A lysine on one of the target's helices is the most distinctive residue of this site: in the starting model, a tyrosine and acidic side chains from the antibody gather around it. Nearby, the target's strands and C-terminal helix offer a largely hydrophobic surface with charged residues around it. The target is a DUF371 domain-containing protein from Ignisphaera, and the binder is an antibody Fv of 226 residues.

Target sequence: MVIISKEYLEARGHPMIRALHTTTFEITKDSDIGPRGDCIIGVKLDRGVGELDEKFKNILRKDFSIVLIALYTEDNIGDIVIATGSSKLLLSDNRRIVVRKSSFIGPETLAIRANKAARDINREFIKRIQDTSIKIYIELYAIDLEDSINPRLNMLLKLM

Starting design: VH: QVQLVESGGGVVQPGRSLRLSCAASGFTSDLDDDHWVRQAPGKGLEWVAVIFQILDLIRYADSVRGRFTISRDNSKNTLFLQVTSLRAEDTAVYYCAKEVMRGGELYQYWGQGTPVTVSS VL: DIQMTQSPSTLSASVGDRVTITCRASQSIYKELAWYQQKPGKAPKLLIYKASSLASGVPSRFSGSGSGTEFTLTISSLQPDDFATYYCQQQDYSYTFGQGTKVDIK

In silico complex, binder last:
């Protein structure tokens, strides 16, 4: 049985977005980006990872869960990231969302074993969001695969 | 101006098949969840099936699992329901419904329904 | 499957009345509940999603509350346009509807 929960979030672009970090990306409630912000791909985030709905968080705390992350602008320039959940996720930070290629988990970590970090995100999208007036739409899909084996989903996860 | 139009209903004998269609117009996005919902005469609403925008994942109600197949052709904005091994209890008006996120707002659209009658 | 039970099955009310309809799920569905209005011969119309979020274009006299297994739709001041049948729907995993509540003119 496949269980799905959706989250819809918004953030803004920023001229200092570089998106060069090789192992993570981050979206933050902060309005500015410091010199060490190579992972940041959005600012003025409306809700941090700890503020997501309980159904969504409960799905991600399962070891056979995945999250699909759609990032796009009003003119439909964007990217899709796939990552996995974990029973060890904290999902407790109220200011940030962080996605990691590694399996490291902090309070801000949404998902691990991602197929994309900041530098892997579509560069047309990154260039488009280098402006504070640009709204970034963020759609998150938490999918529990444990009791419902979908061969296409399993194959996609292996090809990442 | 958004519109959903169902078609393909009719009167059929038990054990037979129909293909229901739902043509969508006026939509600007392919990122939609599509549903079939039915209502037997004088009865309440019964959810039948969904095809999610994400990976075209599909779910069926237990009452139709194994007999009905939902699909869609996004290039033509058309949703389908193949209904097979029909029984008298499948007699209903069949609605399609589309759920759309647009500009951070949730919208839901419904067709007017297509009747299916299963009788000997 | 998650069973959804509405109460009452029918009620009679006058214009201006405060109307309350309840919906009970057989197991926790978090906030994954929608409310619909349906008039005879018409398709359903979404009123509330995620238990308490008002759908676009729906008058503010409609409100929803609850989480877990108990949910309530409230119409603060019933209008002539509100005489209809109301359904709850869980949206947690199988989109099950309640049996409906018919709101009739008193």
């Amino acid at each position: 049985m496949v269980i799905i929960s959706k989250e819809y979030l918004e953030a803004r672009g920023h001229p200092m977005i570089r998106a060069l970090h090789t192992t993570t990306f981050e979206i933050t409630k902060d309005s500015d980006i410091g010199p060490r912000g190579d992972c940041i791909i959005g600012v003025k985030l409306d809700r941090g990872v700890g503020e997501l709905d309980e159904k969504f968080k409960n799905i991600l705390r399962k070891d056979f869960s995945i999250v699909l992350i759609a990032l796009y602008t009003e003119d439909n320039i964007g990217d899709i990231v796939i990552a996995t959940g974990s029973s060890k996720l904290l999902l407790s930070d109220n200011r940030r969302i962080v996605v990691r290629k590694s399996s490291f988990i902090g309070p801000e970590t949404l998902a691990i074993r991602a197929n994309k970090a900041a530098r892997d995100i579509n560069r047309e999208f990154i260039k488009r969001i280098q402006d504070t007036s640009i709204k970034i739409y963020i759609e998150l899909y938490a999918i529990d695969l444990e009791d419902s084996i979908n061969p296409r989903l399993n194959m996609l996860l292996k090809l990442m | 101006q958004v519109q959903l139009v169902e078609s393909g209903g009719g009167v059929v004998q038990p054990g037979r098949s129909l293909r229901l269609s739902c043509a969508a117009s006026g939509f600007t996005s392919d990122l939609d969840d599509d549903h079939w919902v039915r209502q037997a005469p004088g009865k309440g609403l019964e959810w039948v099936a969904v095809i999610f925008q994400i990976l075209d994942l599909i779910r069926y109600a237990d009452s139709v699992r194994g007999r009905f197949t939902i699909s869609r052709d996004n290039s033509k904005n058309t949703l389908f329901l193949q209904v097979t091994s029909l029984r008298a209890e499948d007699t209903a008006v069949y609605y399609c419904a589309k759920e759309v996120m647009r500009g951070g707002e949730l919208y839901q659209y419904w067709g007017q329904g297509t009747p299916v009658t299963v009788s000997s | 499957d998650i069973q959804m039970t509405q109460s009452p099955s029918t009620l009679s009310a006058s214009v201006g009345d405060r109307v309350t309809i309840t919906c009970r799920a057989s197991q926790s569905i978090y906030k994954e509940l929608a409310w619909y209005q349906q008039k005879p011969g018409k398709a359903p119309k979404l009123l509330i999603y995620k238990a308490s979020s008002l759908a676009s274009g729906v008058p503010s006299r409609f409100s929803g509350s609850g989480s877990g297994t108990e949910f309530t739709l409230t119409i603060s001041s019933l209008q002539p346009d509100d005489f209809a049948t109301y359904y709850c729907q869980q949206q947690d995993y199988s989109y099950t509807f309640g049996q409906g509540t018919k709101v009739d003119i008193k």

All structures and binding effects described here are computed, and it would take experiments to confirm them. Numbering runs sequentially along each chain and follows no antibody scheme. Binder residues are marked VH or VL.

The lysine is target K55, and VL Y30, E32 and D92 all touch it, while VL K50 forms a salt bridge with target D53. In CDR-H2, VH F52, I54, L55 and L57 cover the hydrophobic surface. In CDR-H1, VH D33 pairs with target K6.

## Round 1: VH position 54

The mutation is I to P at position 54 of VH, in CDR-H2, and predicted binding is weaker than for the starting design. The isoleucine rests against target L68, Y141 and I143, a hydrophobic patch on the strands. Proline has less reach and restricts the backbone, either of which could spoil that fit. The variant cannot be placed reliably on the target, so its contacts are unknown.

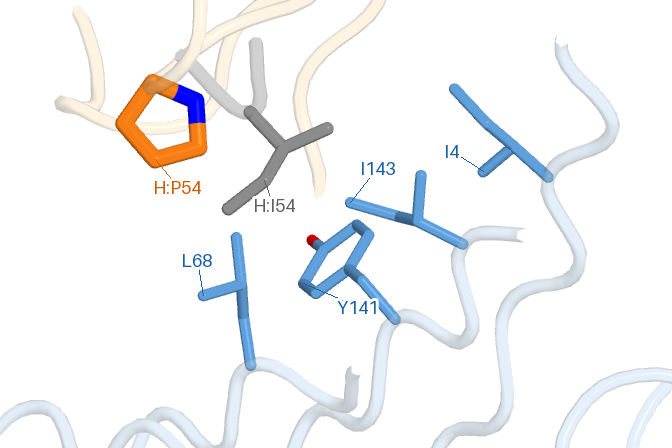
I to P at VH position 54 beside target I4, L68, Y141 and I143, with the old side chain in gray, the new one in orange and target residues in blue. Each close-up shows one of several predicted models, with close polar atoms joined by dashes; the text goes by what most predictions agree on, which may be fewer bonds.

## Round 2: VL position 92

With D to E at position 92 of VL, in CDR-L3, predicted affinity decreases sharply. The aspartate lies against target K55, forming a salt bridge and a backbone hydrogen bond with it. Glutamate keeps the charge and adds a methylene, which suggests that the extra length is poorly tolerated. No dependable model of the complex is available to check this.

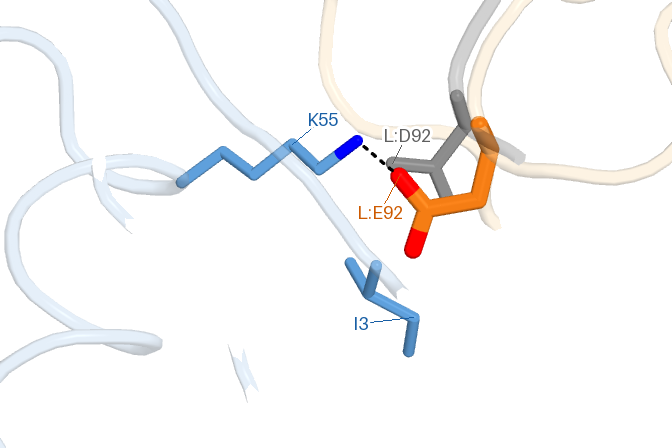
D to E at VL position 92, with target I3 and K55.

## Round 3: VH position 53 and VL position 30

This round combines Q to M at position 53 of VH with Y to L at position 30 of VL, and the pair underperforms in silico. In the current lead, VH Q53 lies against target Y141 and hydrogen bonds to it. VL Y30, in CDR-L1, covers target E54 and K55 and hydrogen bonds to N58. Both replacements give up polar groups, but the variant's placement is uncertain and the loss cannot be assigned to either.

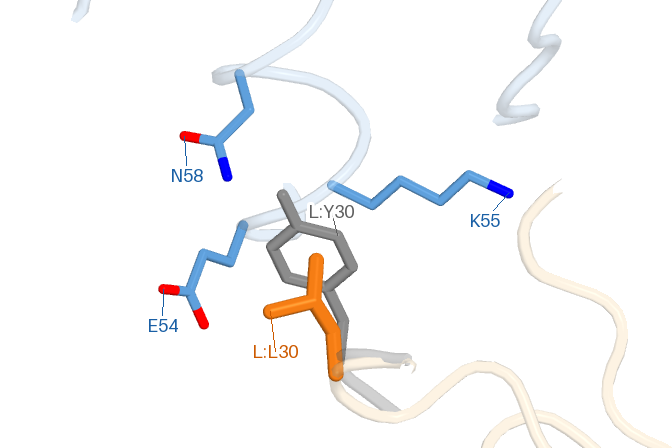
Y to L at VL position 30, with target E54, K55 and N58.

## Round 4: VH position 106 and VL position 32

L to E at position 106 of VH comes with E to D at position 32 of VL, and the predicted effect is negative. VH L106, in CDR-H3, has no lasting contact with the target. VL E32 touches target K55 but sits near the like charge of D53. Shortening it keeps that charge, while the new glutamate might disturb CDR-H3. Without a trustworthy bound structure, these remain possibilities.

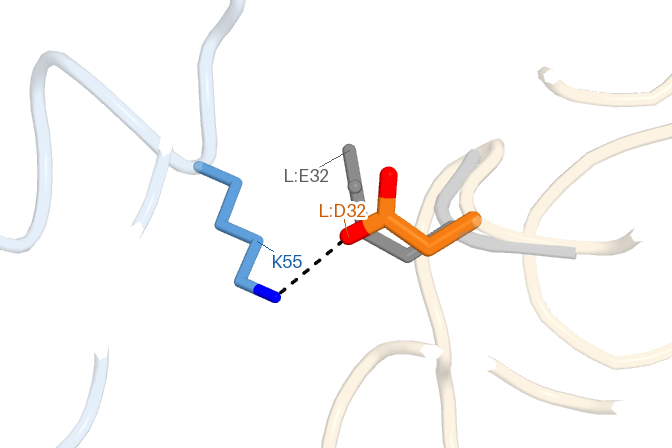
E to D at VL position 32, with target K55.

## Round 5: VL position 30

On its own, Y to N at position 30 of VL is predicted to be very harmful. Asparagine can form hydrogen bonds, but it is probably too small to cover target E54 and K55 and reach N58 as the tyrosine does. The variant finds no convincing binding position, and the starting design remains the current lead.

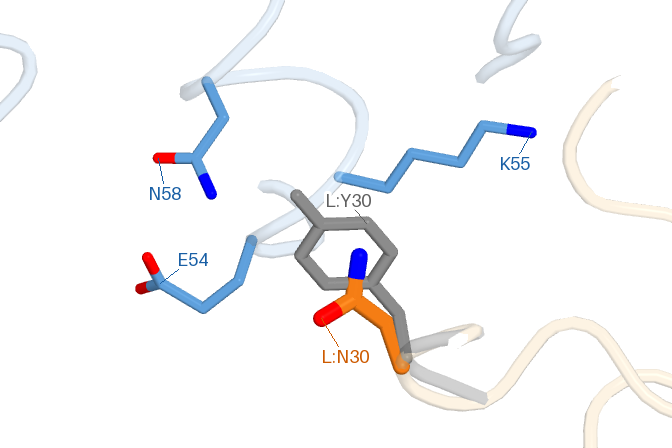
Y to N at VL position 30, with the variant overlaid on the earlier design's pose beside target E54, K55 and N58.

## Round 6: VH positions 31 and 53

The mutations are L to F at position 31 and Q to K at position 53, both in VH, and predicted binding is stronger. VH L31, in CDR-H1, has no consistent target contact, whereas the phenylalanine brushes target A70, E139 and Y141. VH K53 gives up the glutamine's hydrogen bond to target Y141 and has no steady partner in this model.

The larger ring may fill some space at the edge of the patch, and a positive charge may suit the surroundings of target E139. The contacts explain the gain only weakly, and neither mutation is tested alone. Both are carried forward in the current lead.

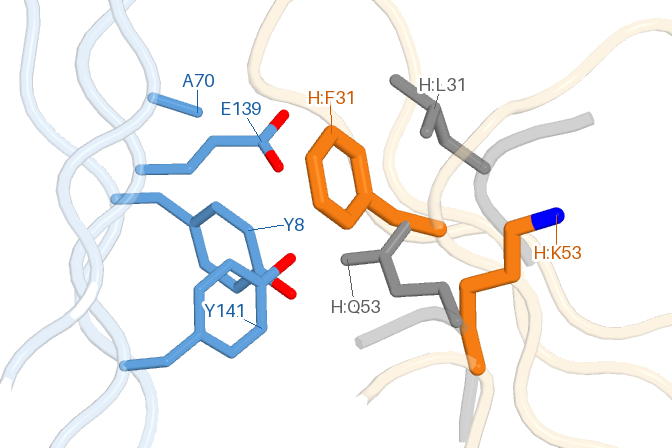
Q to K at VH position 53 and L to F at VH position 31, with target Y8, A70, E139 and Y141.

## Round 7: VH position 57 and VL position 30

Pairing L to H at position 57 of VH with Y to H at position 30 of VL makes predicted binding much weaker. VH L57 sits against target V2 and I4, aliphatic side chains that should favor leucine over a polar ring. At VL position 30, histidine offers less surface and reach than tyrosine for target E54, K55 and N58. Either mutation could be responsible, and the complex is too uncertain to tell.

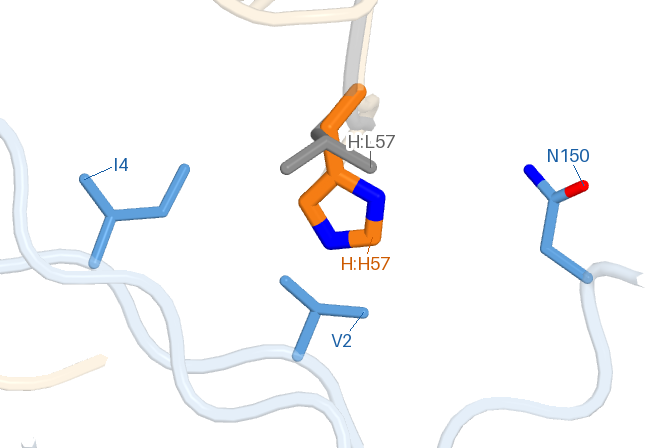
L to H at VH position 57, with target V2, I4 and N150.

## Round 8: VH positions 52 and 55

F to W at position 52 and L to G at position 55, both in CDR-H2 of VH, have a strongly negative predicted effect. VH F52 contacts target I4, and VH L55 lies along R152, L153 and L156 of the target's C-terminal helix. Glycine removes that side chain and loosens the loop, while tryptophan may crowd target I4. This reasoning rests on the old contacts, since the variant has no reliable placement.

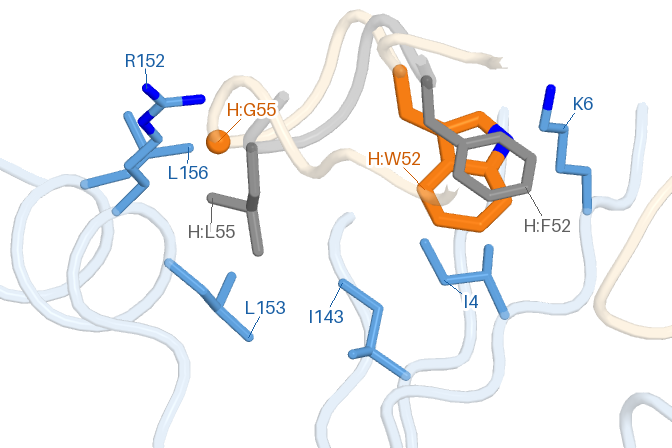
L to G at VH position 55 and F to W at VH position 52, with target I4, K6, I143, R152, L153 and L156.

## Round 9: VL position 92

With D to S at position 92 of VL, predicted affinity increases. Serine keeps the backbone hydrogen bond to target K55 and replaces the aspartate's salt bridge with a hydrogen bond. VL E32 now forms a salt bridge with K55 and is no longer close to target D53. Farther away, VH L57 gains contact with target L153.

A plausible reading is that the neighboring acids compete for the lysine, and a small neutral partner frees VL E32 to take a better position. A preference for a short side chain also fits the glutamate result in round 2. The serine joins the current lead.

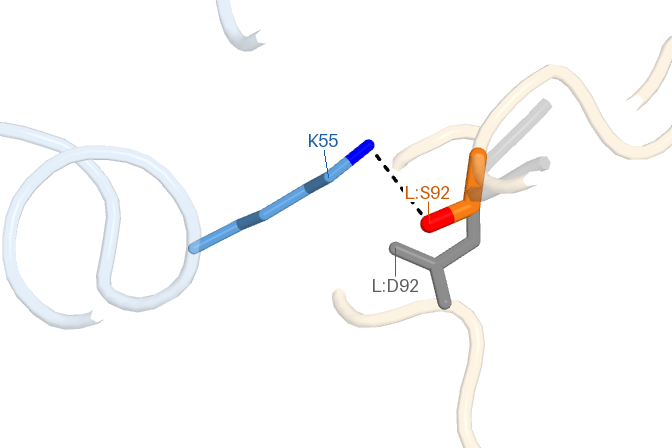
D to S at VL position 92, with target K55.

## Round 10: VH position 54

I to P at position 54 of VH, now made in the current lead, again underperforms in silico. This time the contacts can be read: proline still touches target L68 but loses Y141, and VH L57 loses target L153. This supports the idea that the position needs enough hydrophobic reach to span the patch.

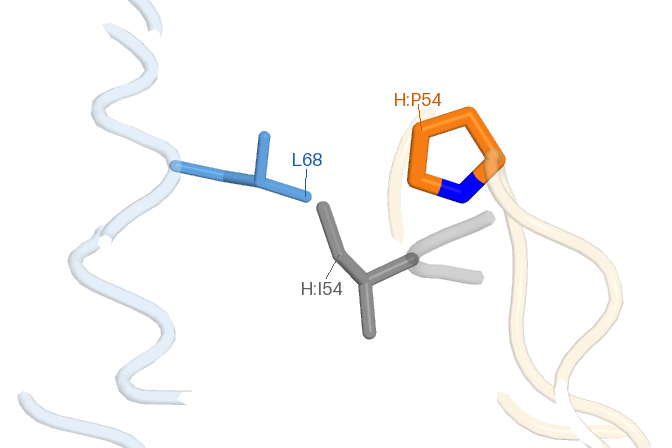
I to P at VH position 54 beside target L68, with the old binder overlaid on the new pose.

## Round 11: VH position 99 and VL position 32

E to G at position 99 of VH and E to D at position 32 of VL together make predicted binding far weaker. VH E99, in CDR-H3, only grazes target K6, and glycine loses that touch. VL D32 keeps the salt bridge to target K55 but no longer lies against its side chain. Separately, VH D32 ends up near the like charge of target E139. Lost packing, a looser loop and new repulsion may all contribute, in unknown shares.

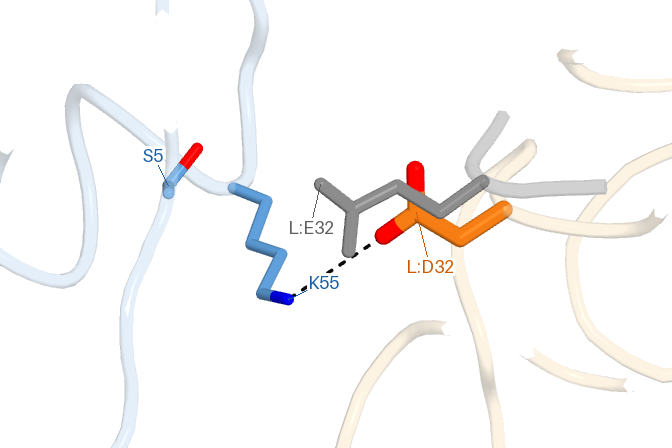
E to D at VL position 32, with target S5 and K55.

## Round 12: VH position 33

The single mutation D to S at position 33 of VH is predicted to be very harmful. The aspartate forms a salt bridge with target K6, which a short neutral serine cannot replace, and the variant has no well-defined bound arrangement. The same substitution is favorable at VL position 92, perhaps because another acid takes over the salt bridge there.

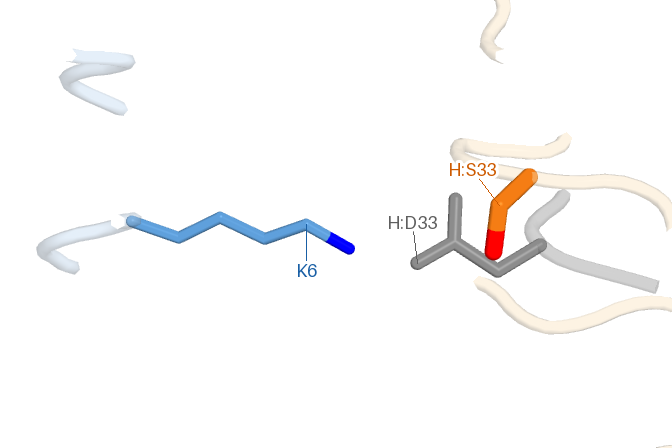
D to S at VH position 33, with target K6.

## Round 13: VL positions 92 and 93

In VL, S to D at position 92 is combined with Y to F at position 93, and predicted affinity decreases. Phenylalanine contacts target M1 as the tyrosine does. The restored aspartate reclaims its salt bridge with target K55, while VL E32 loses its own and is again near target D53. This mirrors round 9 and points toward the aspartate, although a cost from losing the tyrosine hydroxyl cannot be excluded.

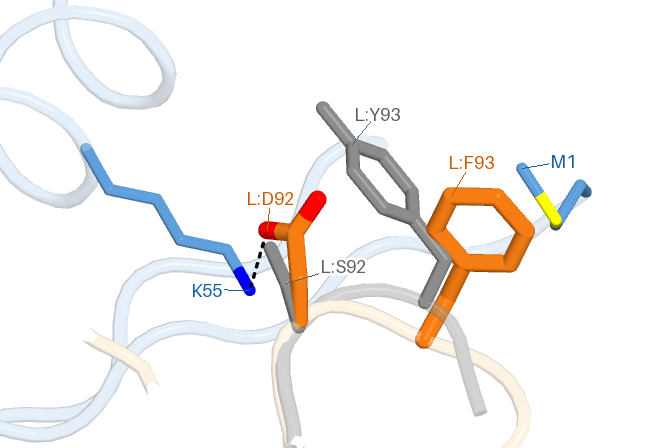
S to D at VL position 92 and Y to F at VL position 93, with target M1 and K55.

## Round 14: VH positions 52 and 103

A variant with F to L at position 52 and G to R at position 103, both in VH, outperforms the current lead in silico. VH G103, in CDR-H3, only skims target Y137. The arginine lies against Y137 and E74 and hydrogen bonds to the E74 backbone. VH L52 keeps just a light touch on target I4. Elsewhere, VH I54 gains target I143 and VH R59 gains target M1, while VH L57 loses target L153.

The arginine's added contacts are the most visible explanation, but the smaller leucine may also let CDR-H2 settle differently. The credit stays with the pair, and both are carried forward.

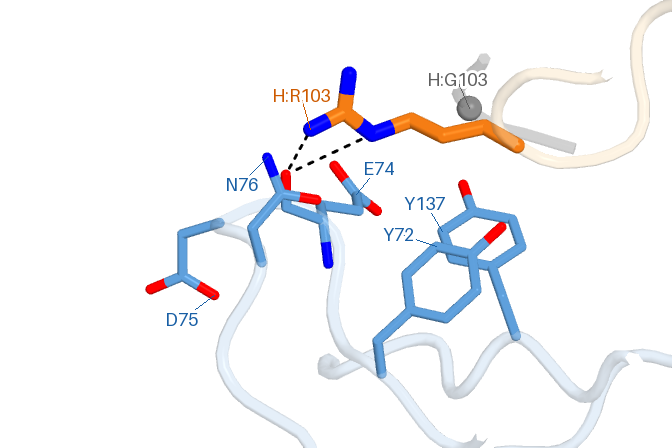
G to R at VH position 103, with target Y72, E74, D75, N76 and Y137.

## Round 15: VL position 30

For Y to E at position 30 of VL, the predicted effect is strongly negative. In the current lead the tyrosine covers target E54 and K55, without its earlier hydrogen bond to N58. Glutamate removes the ring and would bring negative charge near target D53 and E54. The variant cannot be positioned with confidence, but taken with round 5, the result suggests that the broad aromatic surface matters.

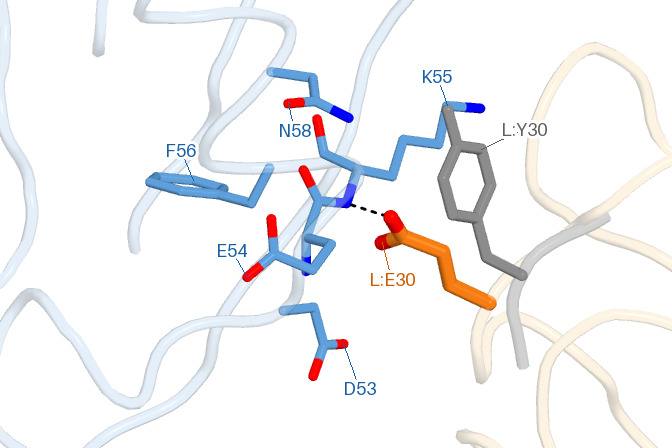
Y to E at VL position 30, with target D53, E54, K55, F56 and N58.

## Round 16: VH position 55 and VL position 30

L to M at position 55 of VH accompanies Y to H at position 30 of VL, and predicted affinity decreases steeply. Methionine keeps target L153 and L156 but loses R152, and neighboring VH D56 loses both its packing and its salt bridge with that arginine. Histidine keeps target K55 but loses E54. Contact thins at both helices, so neither mutation can be singled out.

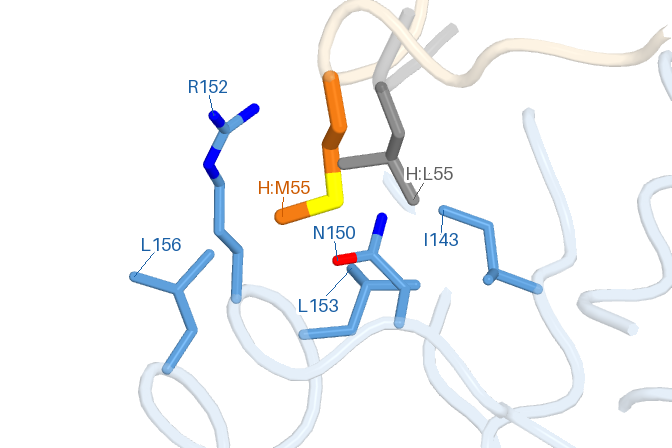
L to M at VH position 55, with target I143, N150, R152, L153 and L156.

## Round 17: VH position 30

D to F at position 30 of VH, in CDR-H1, is predicted to be harmless, leaving modelled binding about the same. Neither side chain makes a persistent contact with the target, which probably explains why so large a chemical change matters so little. The mutation is not kept.

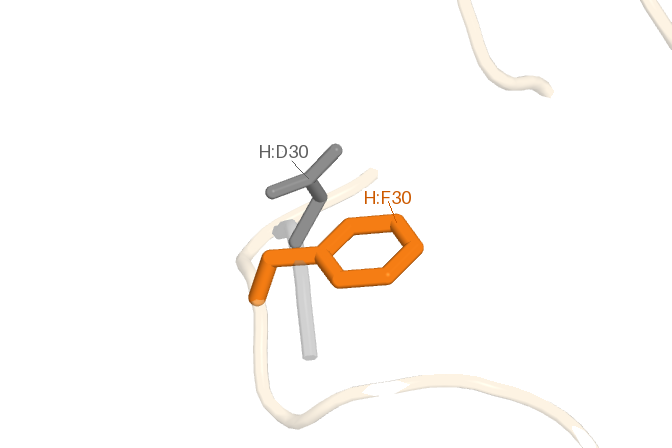
D to F at VH position 30, with no target residue near enough to be drawn.

## The resulting design and the target's preferences

The best design overall is the one from round 14: VH: QVQLVESGGGVVQPGRSLRLSCAASGFTSDFDDDHWVRQAPGKGLEWVAVILKILDLIRYADSVRGRFTISRDNSKNTLFLQVTSLRAEDTAVYYCAKEVMRRGELYQYWGQGTPVTVSS VL: DIQMTQSPSTLSASVGDRVTITCRASQSIYKELAWYQQKPGKAPKLLIYKASSLASGVPSRFSGSGSGTEFTLTISSLQPDDFATYYCQQQSYSYTFGQGTKVDIK

In VH it carries L to F at position 31, F to L at position 52, Q to K at position 53 and G to R at position 103. In VL it carries D to S at position 92. Its predicted binding is much stronger than that of the starting design, though confidence in the modelled interface is only moderate. In this model VH K53 forms a salt bridge with target E139, which is absent when the lysine first appears.

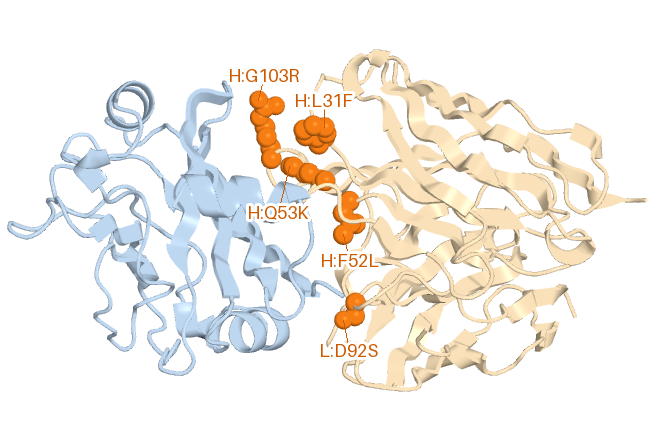
The whole final complex, with the target in pale blue, the binder in pale orange and the side chains that differ from the start as orange spheres.

Around target K55, the predictions favor a tyrosine at VL position 30, a glutamate at VL position 32 for packing and a salt bridge, and a small neutral hydrogen-bonding serine at VL position 92. On the hydrophobic surface they favor branched aliphatic side chains: VH I54 against target L68, Y141 and I143, and VH L55 against the C-terminal helix, although the leucine is only varied alongside other mutations.

Complementary charges surround these contacts. VH D33 with target K6 has the most direct support, while VH D56 with target R152 and VL K50 with target D53 are modelled but never varied. VH F31 with K53, and VH L52 with R103, are favored as pairs, with the arginine extending the interface to target E74 and Y137.

The predictions argue against proline at VH position 54, an acid at VL position 92 and removing the charge at VH position 33. Every variant that replaces VL Y30, shortens VL E32 or changes VH L55 also underperforms in silico, so those residues are best kept unless a single mutation shows otherwise.